Target, a HAD family hydrolase from Actinomycetes: MEQRLVIFDCDGVLVDSETLSAEVLRTMTAPELALTSAEALRLLRGRKVALWVEELGERLGRPLGEEFIAAFRRRTLEAFTGGLLPVPGVRELLAGLSVPYCTASSAPREKITHALSVTGLLPHFEGRIFSAYEVGSWKPEPDLFLHAAHRLGTPPQDCAVVEDSLVGVQAAVAARMTVFGYAPPGSGTAAELAGAGAHVFTSMARLPALLGHRLATTPPTPAV

Starting design, a 63-residue minibinder: MTKEQKKELKEARKRWKEFRKEFNKKMEKVKKLGPEESEKASKKYMNAFNKQYKEYFDILERS

Backbone model:
């Protein structure tokens, strides 16, 4: 009934990384593809890099190989070092949160650790970082969240997931977990996340109150 | 990881996916029940879900 573990996505939930990654992608594909920031975000948000790079190659009419992926990862890490910030309110949230928590991300462990280190959040997550690359399964499959919950001794029905992506919400629903969908003003994602089964919220300052309220034992009927 | 461990993990992933497919079918039927019957069935099926995932998890961790 009560949430006994909070599972945070990393990118777009803990660290404000997706805008930087989207700009790296836009720079790498200009002028051949004149992607908007919104288009780049939709392409990459919450997804395994190899999958959206494959889709991008289809749009370009030529395969993009490991050299493109390596360049994207390198330039993204450089951009993070120079300017990555925590998501607004996250620092205060983690400082006051009394329920156990962890992070579970589609990214490689090295990227997750780097992002948490440069934003000063890493001490909150020692021993509590879970990467899809180590589980061998990616969102929207539930396995990443189930792995995190099981490793930390918590049944799925007692977990809450905090996500900002459609595939992440779908993964949480498939894992039979409560999911809070972070949709800050201007994101344009609120309706989509709600339709997939998330309890949508717009500010991290609201999350402690949401976690303290007892939710229905059955999540809302999925719109899909 | 040995050849035997890779085979075991591959088979465990297959069993987990097959179980989840059947679990999802059962949960769709549960949605059509009244509240009391839905709660009882959901609890039973979630116990099976958690047990099946533990079997998969144990293989994953020792691989």
């Amino acid at each position: 009934m009560e949430q006994r573990l909070v599972i945070f996505d990393c990118d777009g939930v803990l660290v404000d990384s997706e805008t930087l990654s989207a700009e790296v992608l836009r720079t790498m594909t200009a002028p051949e593809l004149a992607l908007t920031s919104a288009e780049a975000l939709r392409l990459l948000r919450g997804r395994k890099v190899a999958l959206w790079v494959e889709e991008l190659g289809e749009r370009l009419g030529r395969p993009l190989g490991e050299e493109f992926i390596a360049a994207f990862r390198r330039r993204t890490l450089e951009a993070f070092t120079g300017g990555l910030l925590p998501v607004p309110g996250v620092r205060e949230l983690l400082a006051g949160l009394s329920v156990p928590y962890c992070t579970a991300s589609s990214a490689p462990r090295e990227k997750i650790t780097h992002a948490l280190s440069v934003t000063g959040l890493l001490p909150h997550f020692e021993g509590r970082i879970f990467s899809a690359y180590e589980v061998g399964s990616w969102k929207p499959e539930p396995d990443l969240f189930l792995h995190a919950a099981h490793r930390l001794g918590t049944p799925p029905q007692d977990c809450a997931v905090v996500e900002d992506s459609l595939v992440g919400v779908q993964a949480a629903v498939a894992a039979r977990m409560t999911v809070f969908g972070y949709a800050p003003p201007g994101s344009g994602t609120a309706a989509e996340l709600a339709g997939a089964g998330a309890h949508v919220f717009t500010s991290m300052a609201r999350l402690p109150a949401l976690l303290g309220h007892r939710l229905a034992t059955t999540p809302p009927t999925p719109a899909v | 990881m040995t050849k035997e461990q890779k085979k075991e993990l591959k088979e465990a992933r297959k069993r987990w996916k097959e179980f989840r497919k059947e679990f999802n079918k059962k949960m769709e039927k549960v949605k059509k029940l009244g509240p009391e019957e839905s709660e009882k069935a959901s609890k039973k099926y979630m116990n099976a879900f958690n047990k099946q995932y533990k079997e998969y998890f144990d293989i994953l961790e020792r691989s």

The site is a largely helical patch of the target, with acidic E141 and D143, nonpolar L146, and a cluster of H147, H150 and R151, bordered by V135, P156 and R176. From the binder's first helix, R13 hydrogen-bonds to the V135 backbone, W16 meets D143 and L146, R20 pairs with E141, and F23 rests on R176. The second helix presents M46, F49, N50, Y53, K54, F57 and E61. All structures and binding effects here are computed, and none has been measured.

Round 1 changes the binder's Y to F at position 53, F to M at 57 and E to S at 61. Predicted affinity is much lower. In the baseline, Y53 and F57 lie against the target's H147 and H150, while E61 hydrogen-bonds to H147 and forms a salt bridge with R151. The variant gives up a hydroxyl, a ring and a charge, and it cannot be placed reliably on the target.

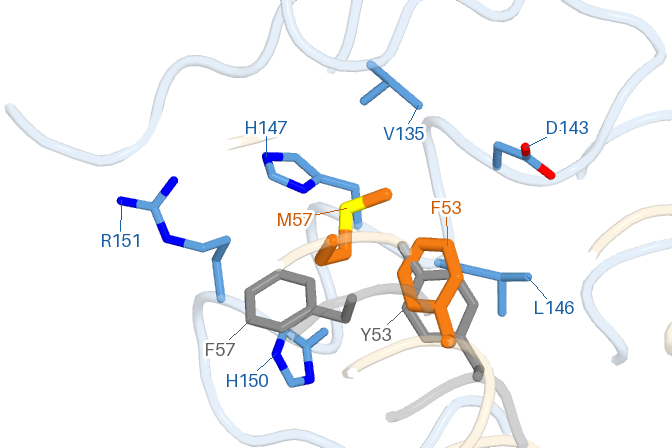
Y to F at 53 and F to M at 57 near target L146, H147 and H150, with old side chains gray, new ones orange and target residues blue. The close-ups each come from a single predicted structure, whose polar contacts are dashed; the discussion ignores those that don't recur across predictions.

Round 2 combines R to E at position 20, F to A at 57, L to I at 60 and E to A at 61, and predicted affinity falls far below the baseline. No dependable bound structure emerges. An acid at 20 could repel the target's E141, and alanine is probably too short to cover the histidines or reach R151.

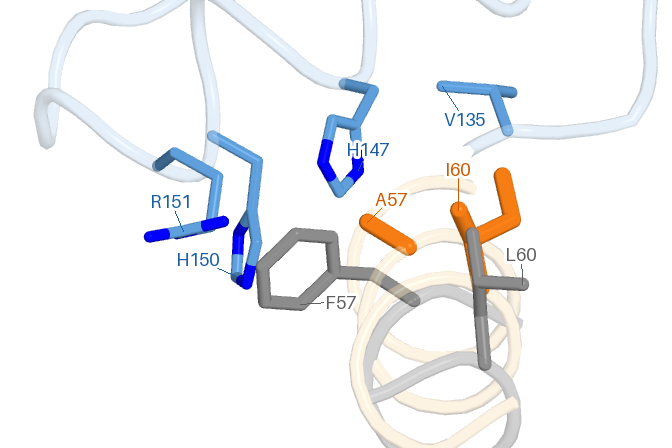
F to A at 57 and L to I at 60, with target V135, H147, H150 and R151.

In round 3, the mutations are F to I at position 49, F to R at 57 and L to N at 60. Again predicted affinity is far lower. F49 had covered the target's L146 and R176, F57 had covered the histidines, and L60 had only grazed V135 and H147. Losing so much nonpolar surface may matter, but the new pose is too uncertain to tell.

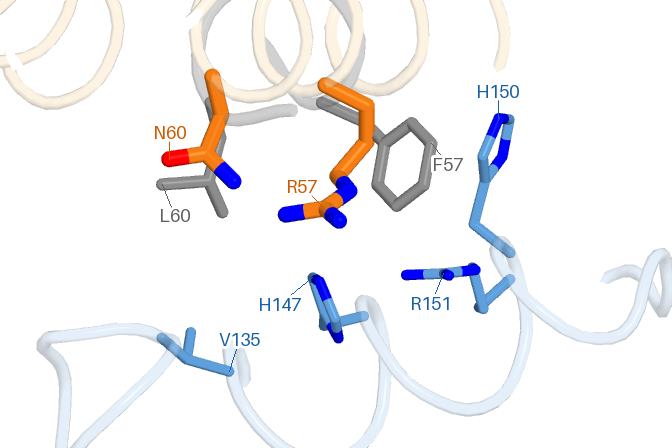
F to R at 57 and L to N at 60, laid onto the earlier pose beside target V135, H147 and H150.

Round 4 brings F to S at position 23, Y to M at 53, F to W at 57 and L to Y at 60, giving much lower predicted affinity. The rings that met the target's R176 and L146 are gone, and the end of the second helix becomes bulkier. With no trustworthy pose, these effects cannot be separated.

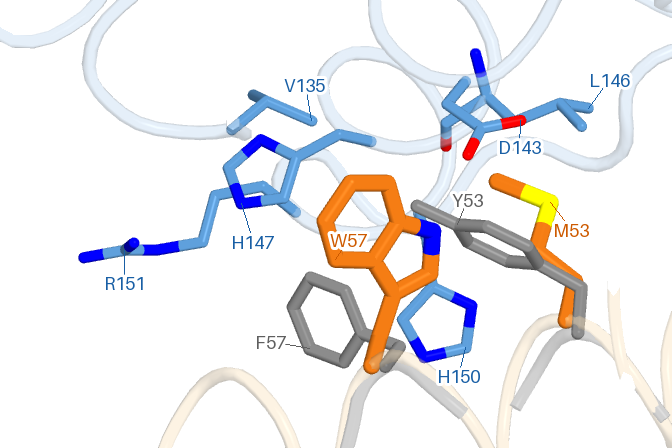
Y to M at 53 and F to W at 57, laid onto the earlier pose near target L146, H147 and H150.

Round 5 makes one mutation, N to Q at position 50. Predicted affinity is lower. On the second helix, N50 rests against the target's P156, and the longer glutamine reaches P155 as well. That added contact does not explain the decline.

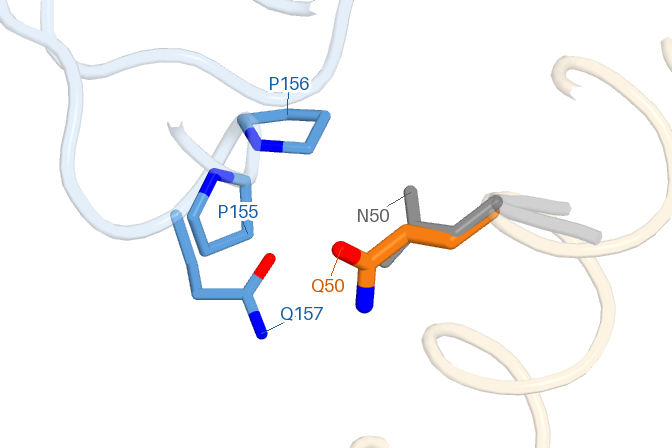
N to Q at 50, with target P155, P156 and Q157.

Round 6 swaps R to K at position 20, and the variant has much lower predicted affinity. Like arginine, lysine pairs with the target's E141 and touches P142, and it adds a salt bridge to D143. A positive charge suits this acidic spot in either form, so the contacts leave the drop unexplained.

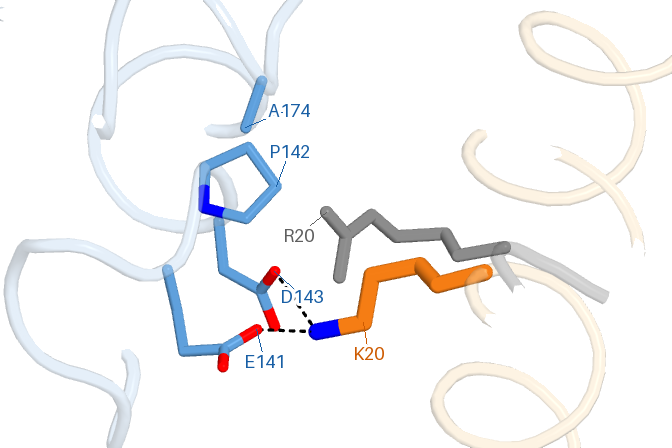
R to K at 20, with target E141, P142 and D143.

With E to Y at position 61 in round 7, predicted affinity is higher. The tyrosine gives up the salt bridge to the target's R151 but keeps a hydrogen bond to H147, and it lies against H147, H150 and R151. Aromatic rings sit well against histidine and arginine, which may contribute here. Nearby, the binder's Y53 loses its packing and backbone hydrogen bond at H147 and picks up P156, while F57 gains L146. This design becomes the baseline.

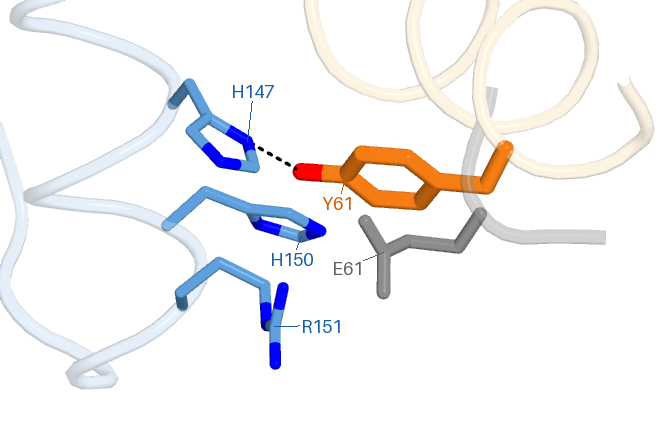
E to Y at 61, with target H147, H150 and R151.

Round 8 introduces F to H at position 23, K to R at 31 and F to P at 49. The result is far lower predicted affinity and no reliable docking. Both phenylalanines had rested on the target's R176, with F49 also touching L146 and A175, while K31 had reached T221 and P222 near the target's C-terminus. Proline could disrupt the second helix, although it is not tested alone.

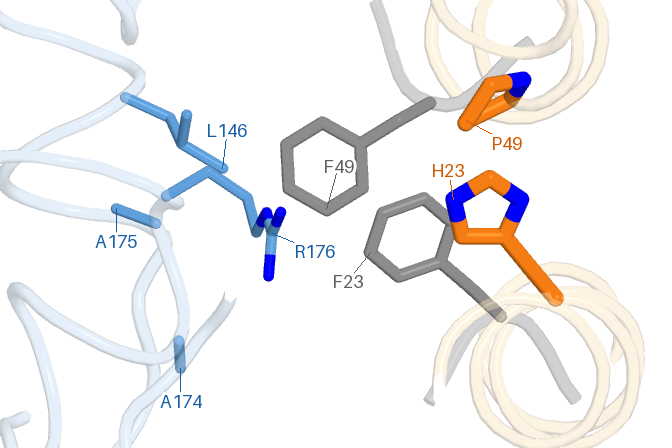
F to P at 49 and F to H at 23, laid onto the earlier pose near target L146, A175 and R176.

Round 9 has T to S at position 2, K to R at 31, A to E at 41 and F to K at 57. Predicted affinity drops steeply. Positions 2 and 41 make no steady contact before or after, but the binder adopts a different pose. K57 pairs with the target's D16, and R31 pairs with E32 while sitting near the like-charged R62. Removing the ring that covered L146, H147 and H150 may be what releases the original site.

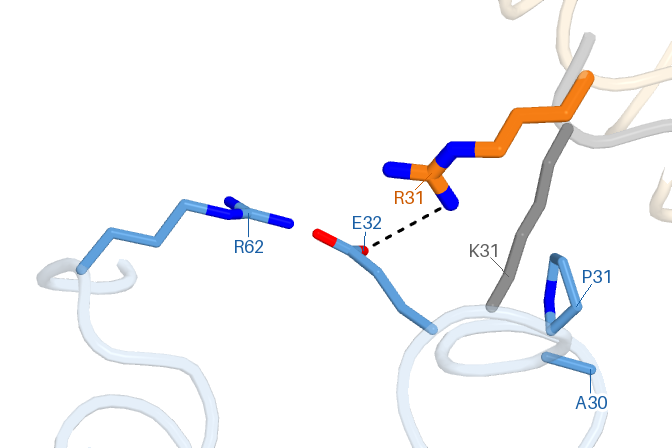
K to R at 31, with the old binder laid onto the new pose near target P31, E32 and R62.

Round 10 joins R to K at position 13, R to K at 20 and Y to D at 61, and predicted affinity comes out higher. K13 lacks the arginine's contacts with the target's V135 backbone and G136. K20 bridges E141 and D143, and D61 keeps the hydrogen bond to H147 without the tyrosine's packing. Elsewhere on the binder, F57 gains D143, D58 hydrogen-bonds to H150, and Y53 leaves H150.

Lysine at 20 lowered predicted affinity by itself in round 6, so its effect may depend on the surrounding sequence, and no single mutation can take the credit. All three carry forward into the baseline.

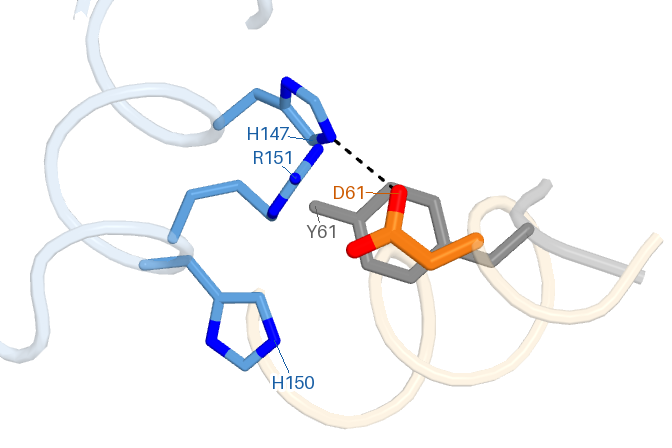
Y to D at 61, with target H147, H150 and R151.

In round 11, the binder takes E to R at position 28, S to A at 38, F to L at 49 and N to Q at 50. Predicted affinity rises above the baseline. Neither 28 nor 38 holds a steady target contact, and L49 gives up the phenylalanine's contacts with L146, A175 and R176. Where N50 only brushed the target, Q50 lies on P155 and P156 and hydrogen-bonds to Q157. The binder's M46 also gains P156, and Y53 returns to H150.

The bond to Q157 was absent when glutamine was tried in round 5, which suggests that the accompanying changes let it sit differently. The mutations are kept together as the new baseline.

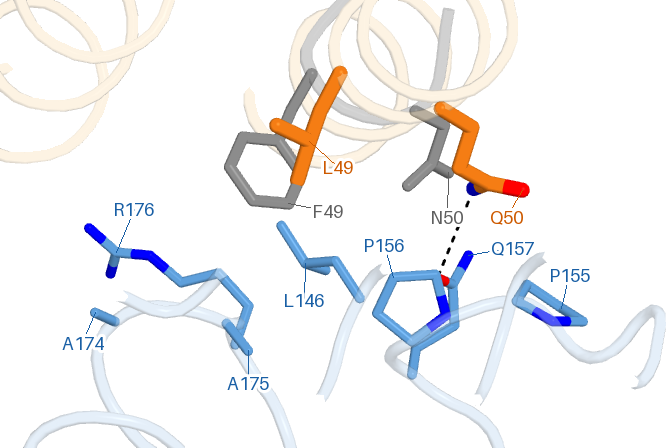
N to Q at 50 and F to L at 49, with target L146, P155, P156, Q157 and R176.

Round 12 changes W to K at position 16, N to Y at 24, M to Y at 46 and Y to W at 53. Predicted affinity is far lower, and the pose is unresolved. Lysine cannot reproduce W16's broad face against the target's D143 and L146. Larger side chains at 46 and 53 might crowd P156, while N24 had only skimmed R176.

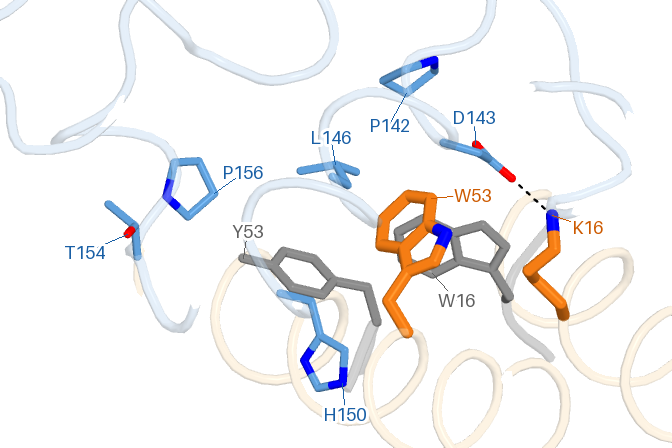
Y to W at 53 and W to K at 16, with target D143, L146, H150 and P156.

For round 13, K to P at position 13, F to Y at 23 and L to E at 60 together give much lower predicted affinity. No credible complex is modelled. K13 had scarcely met the target, but proline could distort the first helix. The other mutations add a hydroxyl to the ring on R176 and put a charge where leucine met the nonpolar V135.

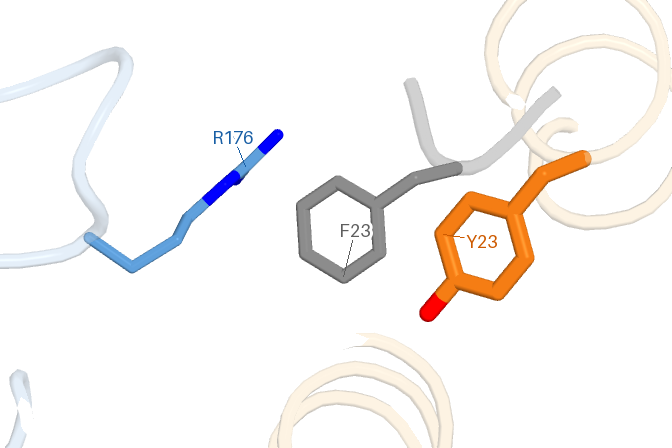
F to Y at 23, laid onto the earlier pose beside target R176.

Round 14 pairs M to Q at position 46 with Y to F at 53 and D to L at 58. Predicted affinity sinks well below the baseline, with no dependable pose. Glutamine is more polar than the methionine that lay on the target's P156 and R176. Leucine cannot make D58's hydrogen bond to H150, and the ring at 53 loses its hydroxyl.

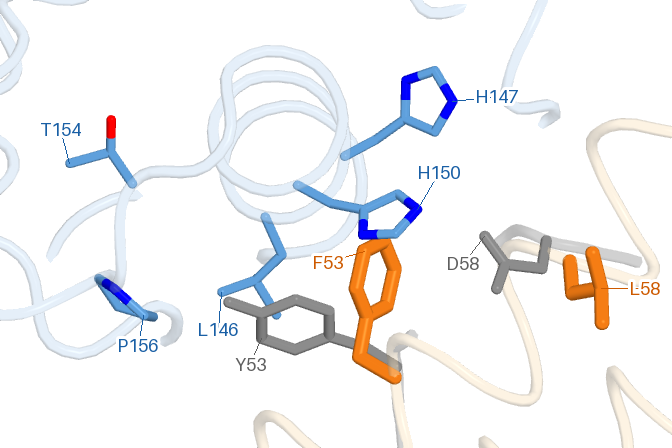
Y to F at 53 and D to L at 58, laid onto the earlier pose near target L146, H147 and H150.

Round 15 tests Y to F at position 53 alone. Predicted affinity is much lower. The ring still touches the target's L146, H150 and P156, but the binder's Q50 loses its hydrogen bond to Q157. Y53 has no hydrogen bond of its own to the target in this baseline, so the hydroxyl may help indirectly, by positioning its neighbors. This mutation could also have contributed in rounds 1 and 14.

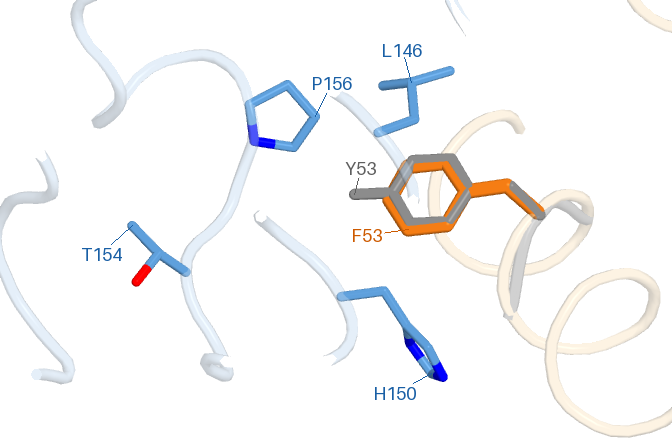
Y to F at 53, with target L146, H150, T154 and P156.

Round 16 applies K to R at position 20, M to I at 46 and D to L at 58, and a large fall in predicted affinity follows. The binder's placement is uncertain. Arginine retains the charge that faced the target's E141 and D143 and served in earlier baselines. Branched isoleucine may fit P156 and R176 less well than methionine, and the bond from 58 to H150 is again impossible.

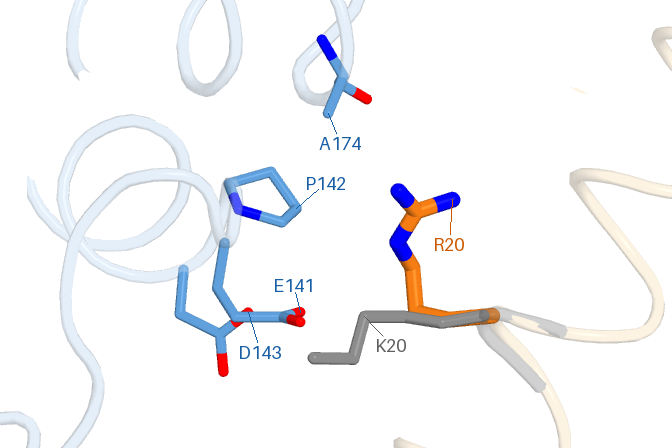
K to R at 20, laid onto the earlier pose near target E141, P142 and D143.

Round 17 makes Q to V at position 50, Y to F at 53 and K to E at 54. Predicted affinity is far lower, with no settled pose. Valine cannot hydrogen-bond to the target's Q157, and the lysine that lay along H150 becomes an acid. Since the mutation at 53 is costly alone, the effect of the other two is unknown.

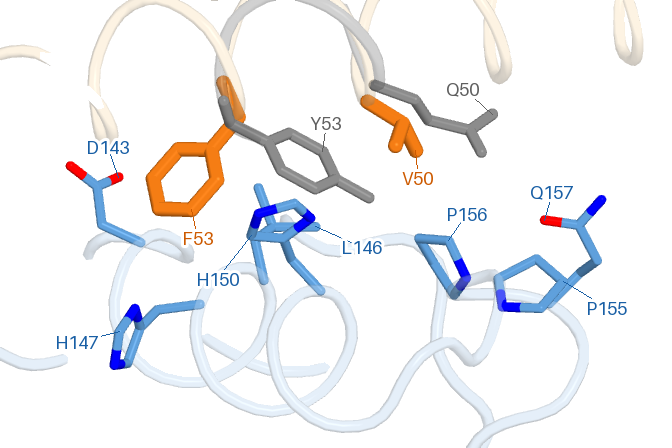
Y to F at 53 and Q to V at 50, with target L146, H150, P156 and Q157.

The best design overall is the baseline from round 11: MTKEQKKELKEAKKRWKEFKKEFNKKMRKVKKLGPEEAEKASKKYMNALQKQYKEYFDILDRS

It differs from the start at K13, K20, R28, A38, L49, Q50 and D61. Its predicted affinity is much higher than the starting design's, and its interface is modelled with confidence.

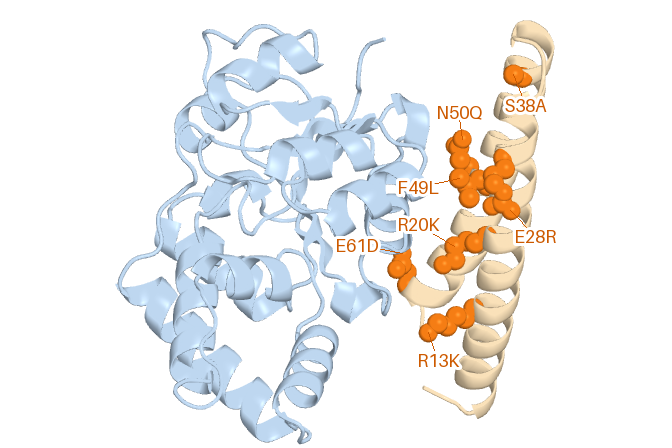
The final complex, with the target pale blue, the binder pale orange and side chains that differ from the start as orange spheres.

The predictions favor an aromatic core on the binder: W16, Y53 and F57, all touching the target's L146 and together covering D143, H147, H150 and P156. The evidence is most direct for tyrosine at 53, since W16 and F57 were replaced only alongside other mutations. Around this core, the favored design has nonpolar F23, M27 and M46 against R176, L60 against V135, and K54 along H150.

At the polar edges, the predictions favor a positive side chain at 20 facing E141 and D143, and hydrogen-bonding groups at 58 for H150 and at 61 for H147. At 61, glutamate, tyrosine and aspartate all make that bond. K20 and Q50, the latter reaching Q157, appear in improved designs only in combination, and each lowers predicted affinity when added alone to the start. The final design does without a ring at 49 or a salt bridge to R151.

The clearest change to avoid is phenylalanine at 53. Grouped mutations also argue, less directly, against replacing F57, F23 or M46, putting leucine at 58, or placing proline within either helix.